# Mutational analysis of a minibinder against a Bacillota integrase-domain protein

The target is an integrase SAM-like N-terminal domain-containing protein from Bacillota, and the sequence used here may cover only one domain. Its binding site combines helices and adjoining loops, where aromatic side chains lie alongside acidic ones.

Target sequence: MKNRKRKGMNDMRVNVTKREKVYQYKFEIAKINGKRKFINKSGFRTKNEAYIAGMKAYEEYINGGVNKKTNMTYADYLDYWMSEYFEINFKYSTAKRYKETFKTIKAELGKYMLYSITPCLLNQALLKLSQKVKTNDSLRIYQKVIKSSFRDATNYFGFLKHNPAVELSIPRVLSYGLKKTE

The starting design is a helical minibinder of 63 residues: MSEAEKEFIERSKKLGRRAFYRLLRALRREIRRASPEVRRELHLFVFEVYKSYKEFQREKAAQ

Predicted structure:
């Protein structure tokens, strides 16, 4: 069966068509529930732009999606981040305390894929953590660790294109009832 | 991922702890020497090396 229409292009898995004044690329992906599914995108000014963009998107699809690692959970990332920075850059006593902090953060957020974590999810997680801790210092540590981990995932490692934790903050009403750690 | 990279990961995951962390430090030194254009890909590779080691050690401990 021929799965692709050729129109002056090489025999490729990416199909480009013209719609009004713009071009669209389209390619088939794996069936879902027995039905054929496609990825497409429109709005390209030229056929060559659409084709190049489509080839790039197709290669990203067959290589497992954005940033090449679809299996990078936040837990796996935190383990890696700790091994890169905390065990090398901090005293043993500080690293041990952060290890316990990571366990708590992983319990709340660790199962999510790193790239799927949104600002909304982070705010919800911080709210849930605020209901379980007894001290304001513990909550501030969680917030700081989360923000630092996403800053480095974006700026140092390049695993993320956008940092979801830029605006993460502790609402003042949540902090008033907590005790400081002695 | 290349066949050479897959073979490297398979060998590295079986290392003892001291040898593995020595390897990890060496890989990170190479990342610091690399051009900015390739560092992301190198970080992704070292992440895979680390994850494979952790998974292998966890599986071995569960036996």
């Amino acid at each position: 069966m021929k799965n692709r229409k050729r129109k002056g292009m090489n025999d490729m898995r990416v199909n480009v068509t013209k719609r009004e004044k713009v071009y669209q690329y389209k390619f088939e992906i794996a069936k879902i529930n027995g039905k054929r599914k496609f990825i497409n995108k429109s709005g390209f000014r030229t056929k060559n732009e659409a084709y190049i963009a489509g080839m790039k998107a197709y290669e990203e699809y067959i290589n497992g999606g954005v940033n090449k690692k679809t299996n990078m959970t936040y837990a796996d990332y935190l383990d890696y981040w700790m091994s890169e920075y905390f065990e090398i850059n901090f005293k043993y006593s500080t690293a041990k305390r952060y290890k316990e902090t990571f366990k708590t953060i992983k319990a709340e957020l660790g199962k999510y894929m790193l790239y799927s974590i949104t600002p909304c999810l982070l705010n919800q997680a911080l709210l849930k953590l605020s209901q379980k801790v007894k001290t304001n210092d513990s909550l501030r540590i969680y917030q700081k660790v989360i923000k630092s981990s996403f800053r480095d995932a974006t700026n140092y490692f390049g695993f993320l294109k956008h940092n979801p934790a830029v605006e993460l903050s502790i609402p003042r009403v949540l902090s008033y009832g907590l005790k400081k750690t002695e | 991922m290349s066949e050479a990279e897959k073979e490297f990961i398979e060998r590295s995951k079986k290392l003892g702890r001291r040898a593995f962390y020595r390897l990890l430090r060496a890989l990170r030194r190479e990342i610091r020497r690399a051009s900015p254009e390739v560092r992301r890909e190198l970080h992704l590779f070292v992440f895979e090396v680390y994850k494979s080691y952790k998974e292998f050690q966890r599986e071995k401990a569960a036996q």

On the target, a helical stretch presents D76, D79, Y80, S83 and E84, with M72, Y156, F157 and F159 adding hydrophobic surface. The binder initially meets this site through helix 3 and through R28 of helix 2. All structures and outcomes described here reflect a computational prediction of the interface, and none is an experimental measurement.

Each variant is made from, and compared with, the best design so far, called the incumbent. Mutations always refer to the binder.

## K51S

Predicted affinity falls with K51S, in helix 3. The lysine forms a salt bridge with target D76 and a hydrogen bond to the backbone of target N71. Serine keeps no stable contact, presumably because it has neither the reach nor the charge.

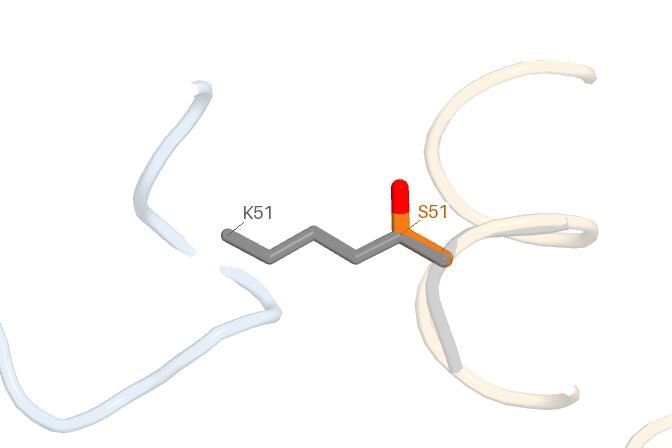
The K51S position, with the old side chain in gray and the new in orange; target residues, blue in other close-ups, are too distant to appear. These views use one predicted model apiece and draw its polar contacts as dashes; only those that persist from model to model count as bonds in the text.

## V46T

V46T leaves predicted affinity essentially unchanged and is not retained. Threonine is about the size of valine and rests against target Y80 in the same way, so this helix 3 position appears to tolerate a hydroxyl. Binder R28 loses its hydrogen bond to the backbone of target S83 at no evident cost.

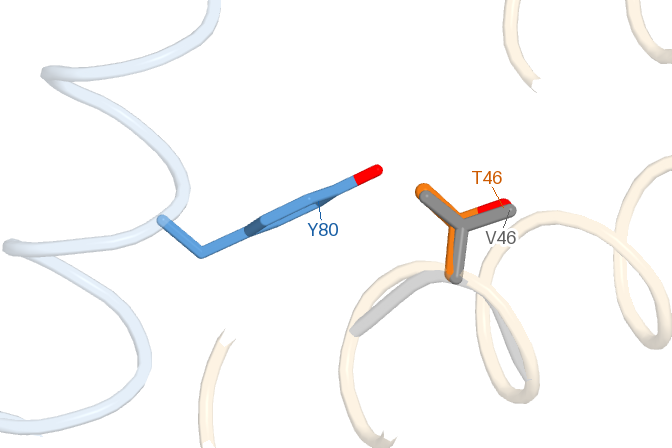
V46T beside target Y80.

## F47E

With F47E, the modelled interaction gets much weaker. The phenylalanine extends from helix 3 to target M72, D76 and Y80, whereas the variant cannot be placed reliably on the target. Glutamate probably fails both by removing nonpolar packing and by bringing a negative charge near target D76.

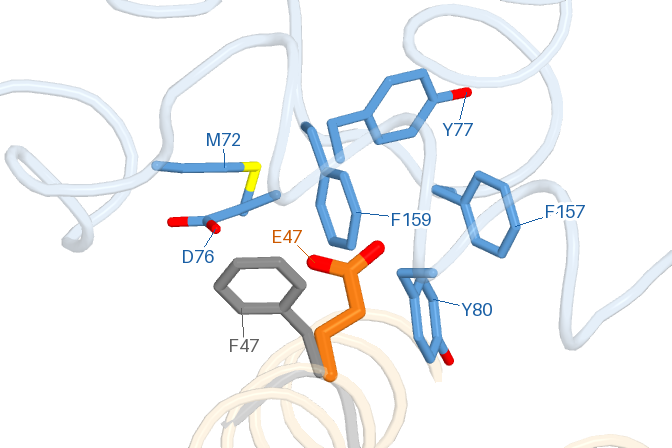
F47E overlaid on the incumbent's pose, among target M72, D76, Y77, Y80, F157 and F159.

## R28Y/H43W/V46W/K54N

The combination R28Y/H43W/V46W/K54N is predicted to impair binding severely. In the incumbent, binder R28 hydrogen-bonds to target S83 and pairs with E84. On helix 3, H43 lies against target Y156, F157 and F159, while V46 meets target Y80 and K54 grazes target D79. No dependable binding mode emerges for the variant. The tryptophans may overcrowd the aromatic patch, but no single mutation can be blamed.

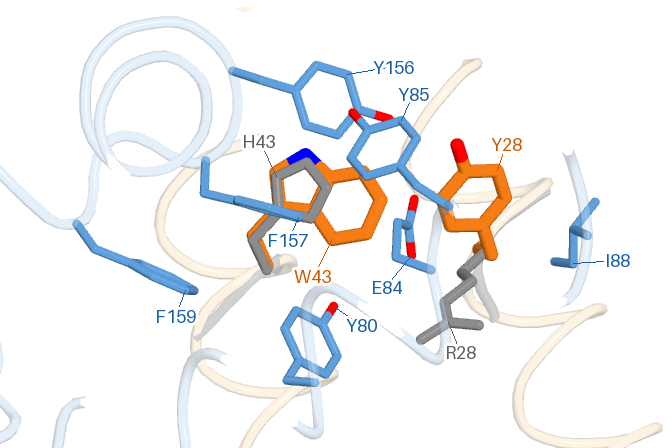
R28Y and H43W overlaid on the incumbent's pose, with target Y80, E84, Y85, I88, Y156, F157 and F159.

## L44W

Predicted affinity decreases with L44W, in helix 3. Leucine contacts target F159, and tryptophan reaches M72 and Y115 as well. However, the binder moves, bringing its F47 against target F159 and breaking the hydrogen bond from its R40 to the backbone of target G158. Accommodating the larger ring may cost more than the added packing returns.

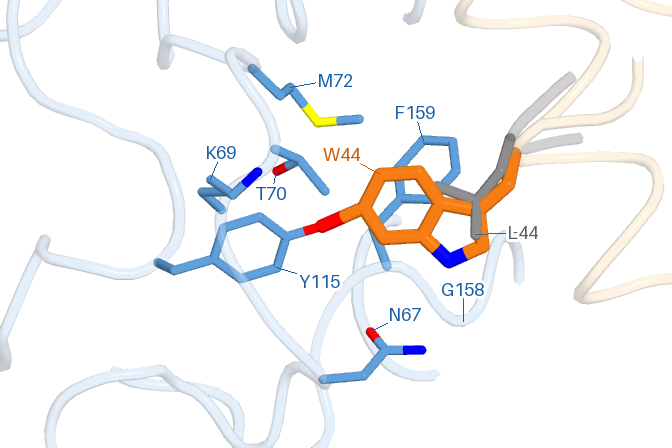
L44W with nearby target residues, including M72, Y115, G158 and F159.

## Y50F

Y50F is predicted to improve binding, and this variant becomes the incumbent. Either ring at this helix 3 position lies against target D79, Y80 and S83, so contacts alone do not explain the gain. Removing the hydroxyl may make the ring easier to bury, or the accompanying change in pose may help.

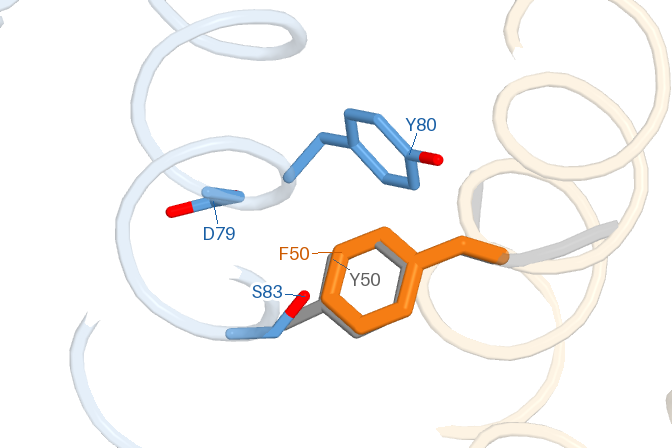
Y50F against target D79, Y80 and S83.

## L24V

The modelled interaction gets weaker with L24V. This helix 2 leucine only brushes target S83 and E87, and valine loses even that contact as the binder repositions. Valine's lower helix propensity could contribute, since so little direct contact is at stake.

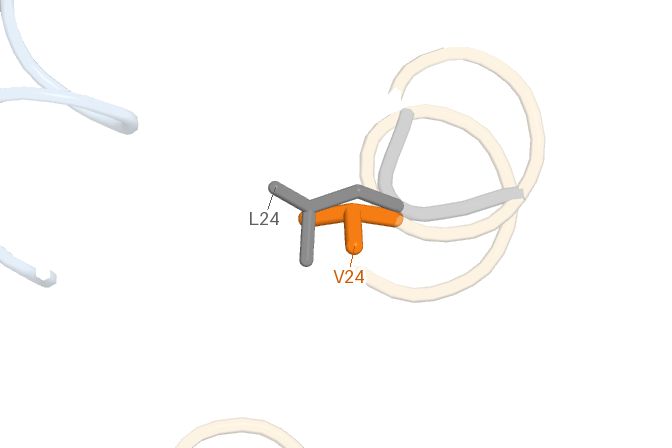
L24V, with no target residue near enough to draw.

## L24I/E37P/F45L/R58A

Predicted affinity falls sharply with L24I/E37P/F45L/R58A. Binder positions 24 and 58 lose their marginal contacts, and position 45 remains off the interface. Unlike the glutamate it replaces, P37 meets target Y61 and I62, making a backbone hydrogen bond to Y61. In the altered pose, binder R28 no longer rests on target S83, and binder R40 loses its bond to target G158. Proline may distort helix 3, although its effect is not isolated.

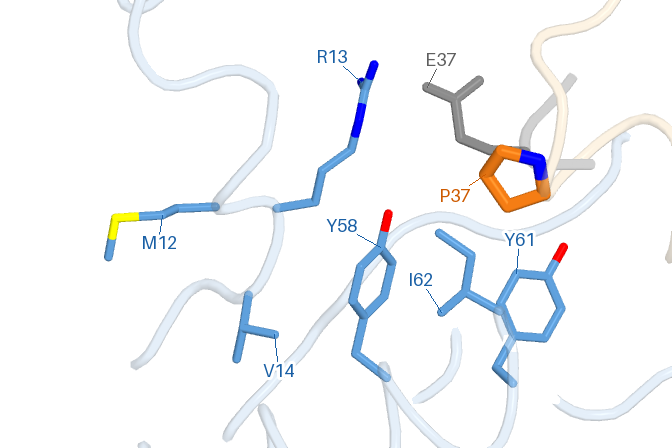
E37P near target M12, R13, V14, Y58, Y61 and I62.

## E37D

E37D makes no appreciable difference to predicted affinity, so the incumbent stands. Neither acid engages the target consistently. The pose changes, removing the salt bridge from binder R28 to target E87 and the hydrogen bond from binder R40 to target G158. Binder E55 also moves away from the like-charged target D76, which may compensate.

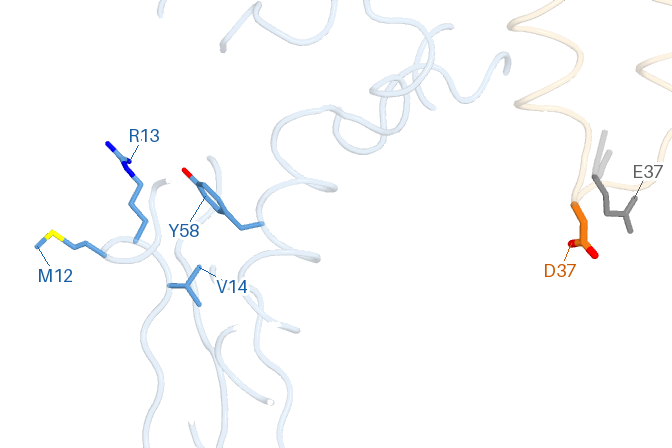
E37D with target M12, R13, V14 and Y58.

## E5K/R28I/H43M/E48Q

E5K/R28I/H43M/E48Q greatly weakens the modelled interaction, and the variant's position on the target is uncertain. Binder E5, in helix 1, has no lasting contact to lose, and E48 only skims target T70. The likelier causes are R28I, which removes polar bonding to target S83, E84 and E87, and H43M, which takes a ring out of the aromatic patch. Their effects cannot be separated here.

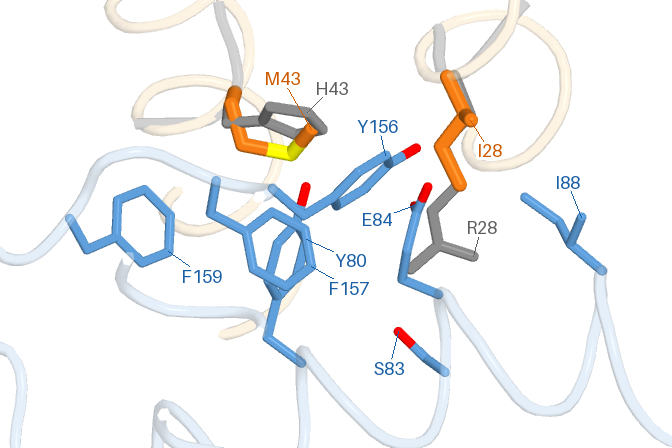
R28I and H43M overlaid on the incumbent's pose, with target Y80, S83, E84, I88, Y156, F157 and F159.

## E5Y/E37K/E41D/V46M

For E5Y/E37K/E41D/V46M, predicted affinity decreases. Binder positions 5, 37 and 41 lack stable contacts in both incumbent and variant. M46 keeps valine's contact with target Y80 and extends to E84, but the binder shifts and its R28 loses packing and a hydrogen bond with target S83. The longer methionine may displace that arginine, though the other mutations could contribute.

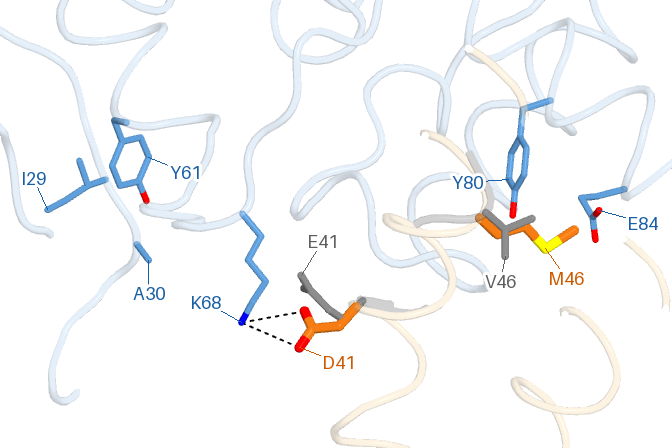
V46M and E41D with surrounding target residues, including K68, Y80 and E84.

## H43L

H43L alone produces a large fall in predicted affinity. Histidine touches target Y156, F157 and F159, of which leucine keeps only F157, while gaining a backbone hydrogen bond to target Y80. Binder R28 also loses its salt bridge with target E87. This patch seems to need the flat, polar imidazole more than simple hydrophobicity.

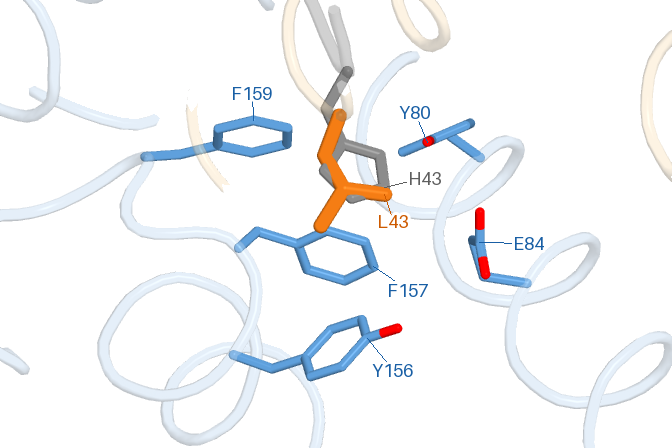
H43L among target Y80, E84, Y156, F157 and F159.

## F45M

F45M is predicted to impair binding, although neither side chain holds a contact with the target. As the pose adjusts, binder E48 gains a hydrogen bond to target T70, but binder R28 loses its packing against target S83 and binder R40 its bond to target G158. The phenylalanine may act indirectly by supporting helix 3.

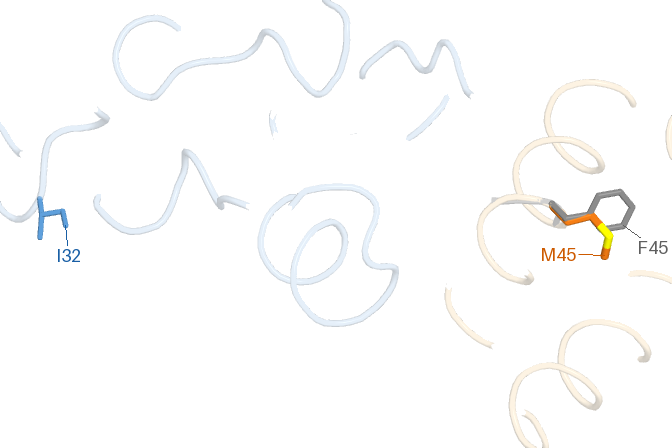
F45M near target I32.

## E5Q

Predicted affinity stays about level with E5Q, which is not carried forward. Neither residue at this helix 1 position engages the target, so its charge appears to matter little.

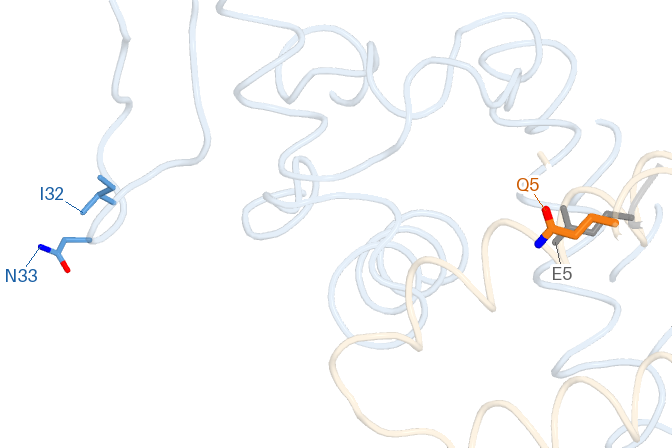
E5Q with target I32 and N33.

## S12A/Y21R/R28F/F56Y

With S12A/Y21R/R28F/F56Y, the modelled interaction gets much stronger, and this variant, which retains Y50F, becomes the incumbent. On helix 2, R21 forms a salt bridge with target E87 where tyrosine only packed. F28 exchanges arginine's polar bonds for broad contact with target Y80, S83, E84, E87 and I88. Binder positions 12 and 56 remain off the interface.

The new pose also recruits existing binder arginines: R25 pairs with target E87, while R32 pairs with target E84 and lies against I88. Binder K51 loses its packing against target D76, and binder E55 moves clear of that acid. A plausible reading is that phenylalanine covers nonpolar surface while neighbouring arginines take over the charge pairing, but the gain belongs to the mutations as a set.

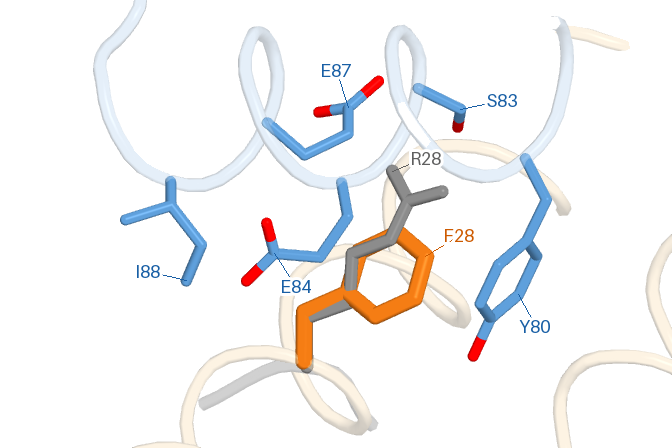
R28F against target Y80, S83, E84, E87 and I88.

## E5I/R25Q/E37R/F50L

Predicted affinity falls with E5I/R25Q/E37R/F50L. Binder R25 lies along target E87 and F90 and pairs with the former, whereas glutamine offers only a hydrogen bond to the E87 backbone. Binder L50 keeps target Y80 but loses D79 and S83. Either loss could matter, while binder positions 5 and 37 stay out of contact. As the binder moves, its R32 loses a hydrogen bond to target Y156 and its R39 gains one to that residue's backbone.

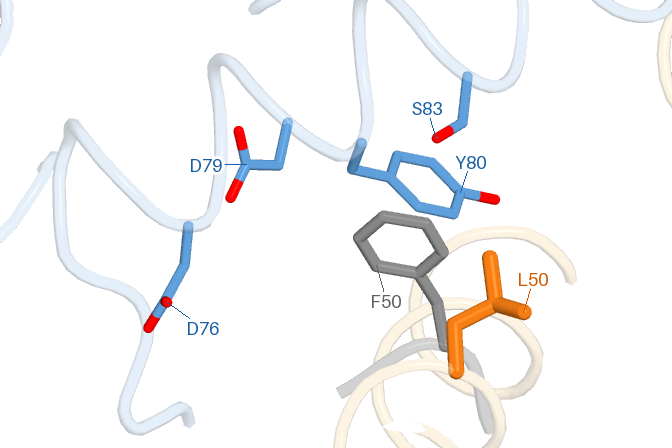
F50L beside target D76, D79, Y80 and S83.

## R21A/E30Q/A34V/L44S

R21A/E30Q/A34V/L44S decreases predicted affinity steeply. Alanine removes the salt bridge from binder position 21 to target E87, and S44 only grazes target K68 and F159, where leucine packed against F159. Binder positions 30, in helix 2, and 34, in a loop, have no stable contacts before or after.

In the resulting pose, binder R25 loses packing with target E87, as does binder F28 with target E87 and I88. New contacts from helix 3 to target Y156, F157 and F159 apparently do not compensate. R21A and L44S are the likeliest causes, though neither is tested alone.

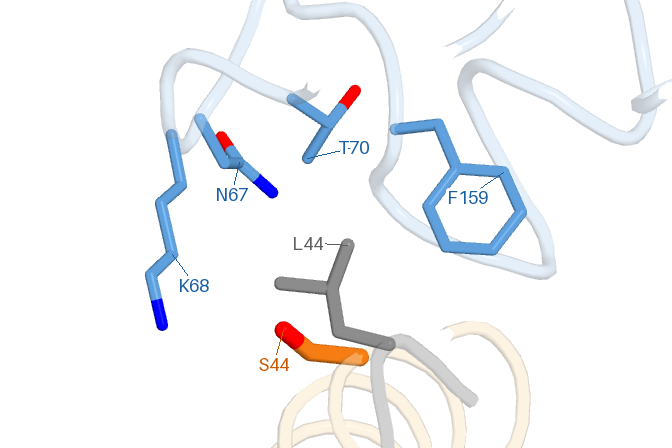
L44S with target N67, K68, T70 and F159.

## The final design and the preferences of the site

The best design is S12A/Y21R/R28F/Y50F/F56Y. Its interface is modelled with confidence, and its predicted affinity is far higher than that of the starting design.

Final sequence: MSEAEKEFIERAKKLGRRAFRRLLRALFREIRRASPEVRRELHLFVFEVFKSYKEYQREKAAQ

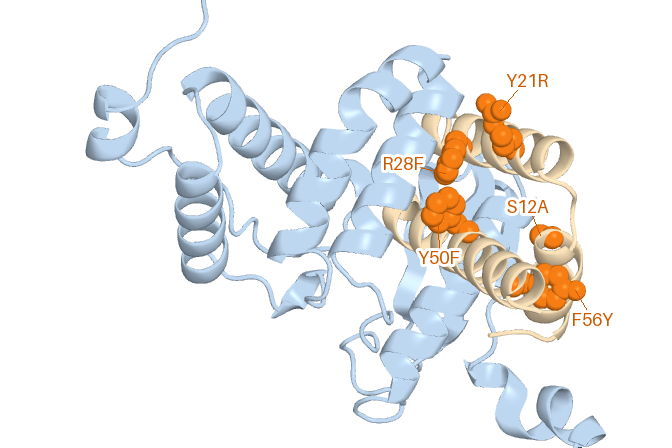
The final complex, with the target in pale blue, the binder in pale orange and the mutated side chains as orange spheres.

The predictions favor a binder that covers the hydrophobic surface around target Y80 and F159 and meets the neighbouring acids with positive charges. On helix 3, this means histidine at 43 against the aromatic patch, phenylalanine at 47 and 50, leucine at 44, and a compact residue such as valine or threonine at 46. Binder K51 and K54 pair with target D76 and D79 respectively, and binder R40 bonds to the backbone of target G158. On helix 2, the favored combination is phenylalanine at 28, reaching from target Y80 to I88, with arginines at 21, 25 and 32 facing target E87 and E84.

The predictions disfavor an acid at binder position 47, leucine at 43, tryptophan at 44 and a short, uncharged residue at 51. They also favor keeping binder L24 and F45, which seem to matter despite little or no direct contact. Extra contacts do not in themselves raise predicted affinity, so a larger side chain is best judged by whether the surrounding packing and charge pairs can still form.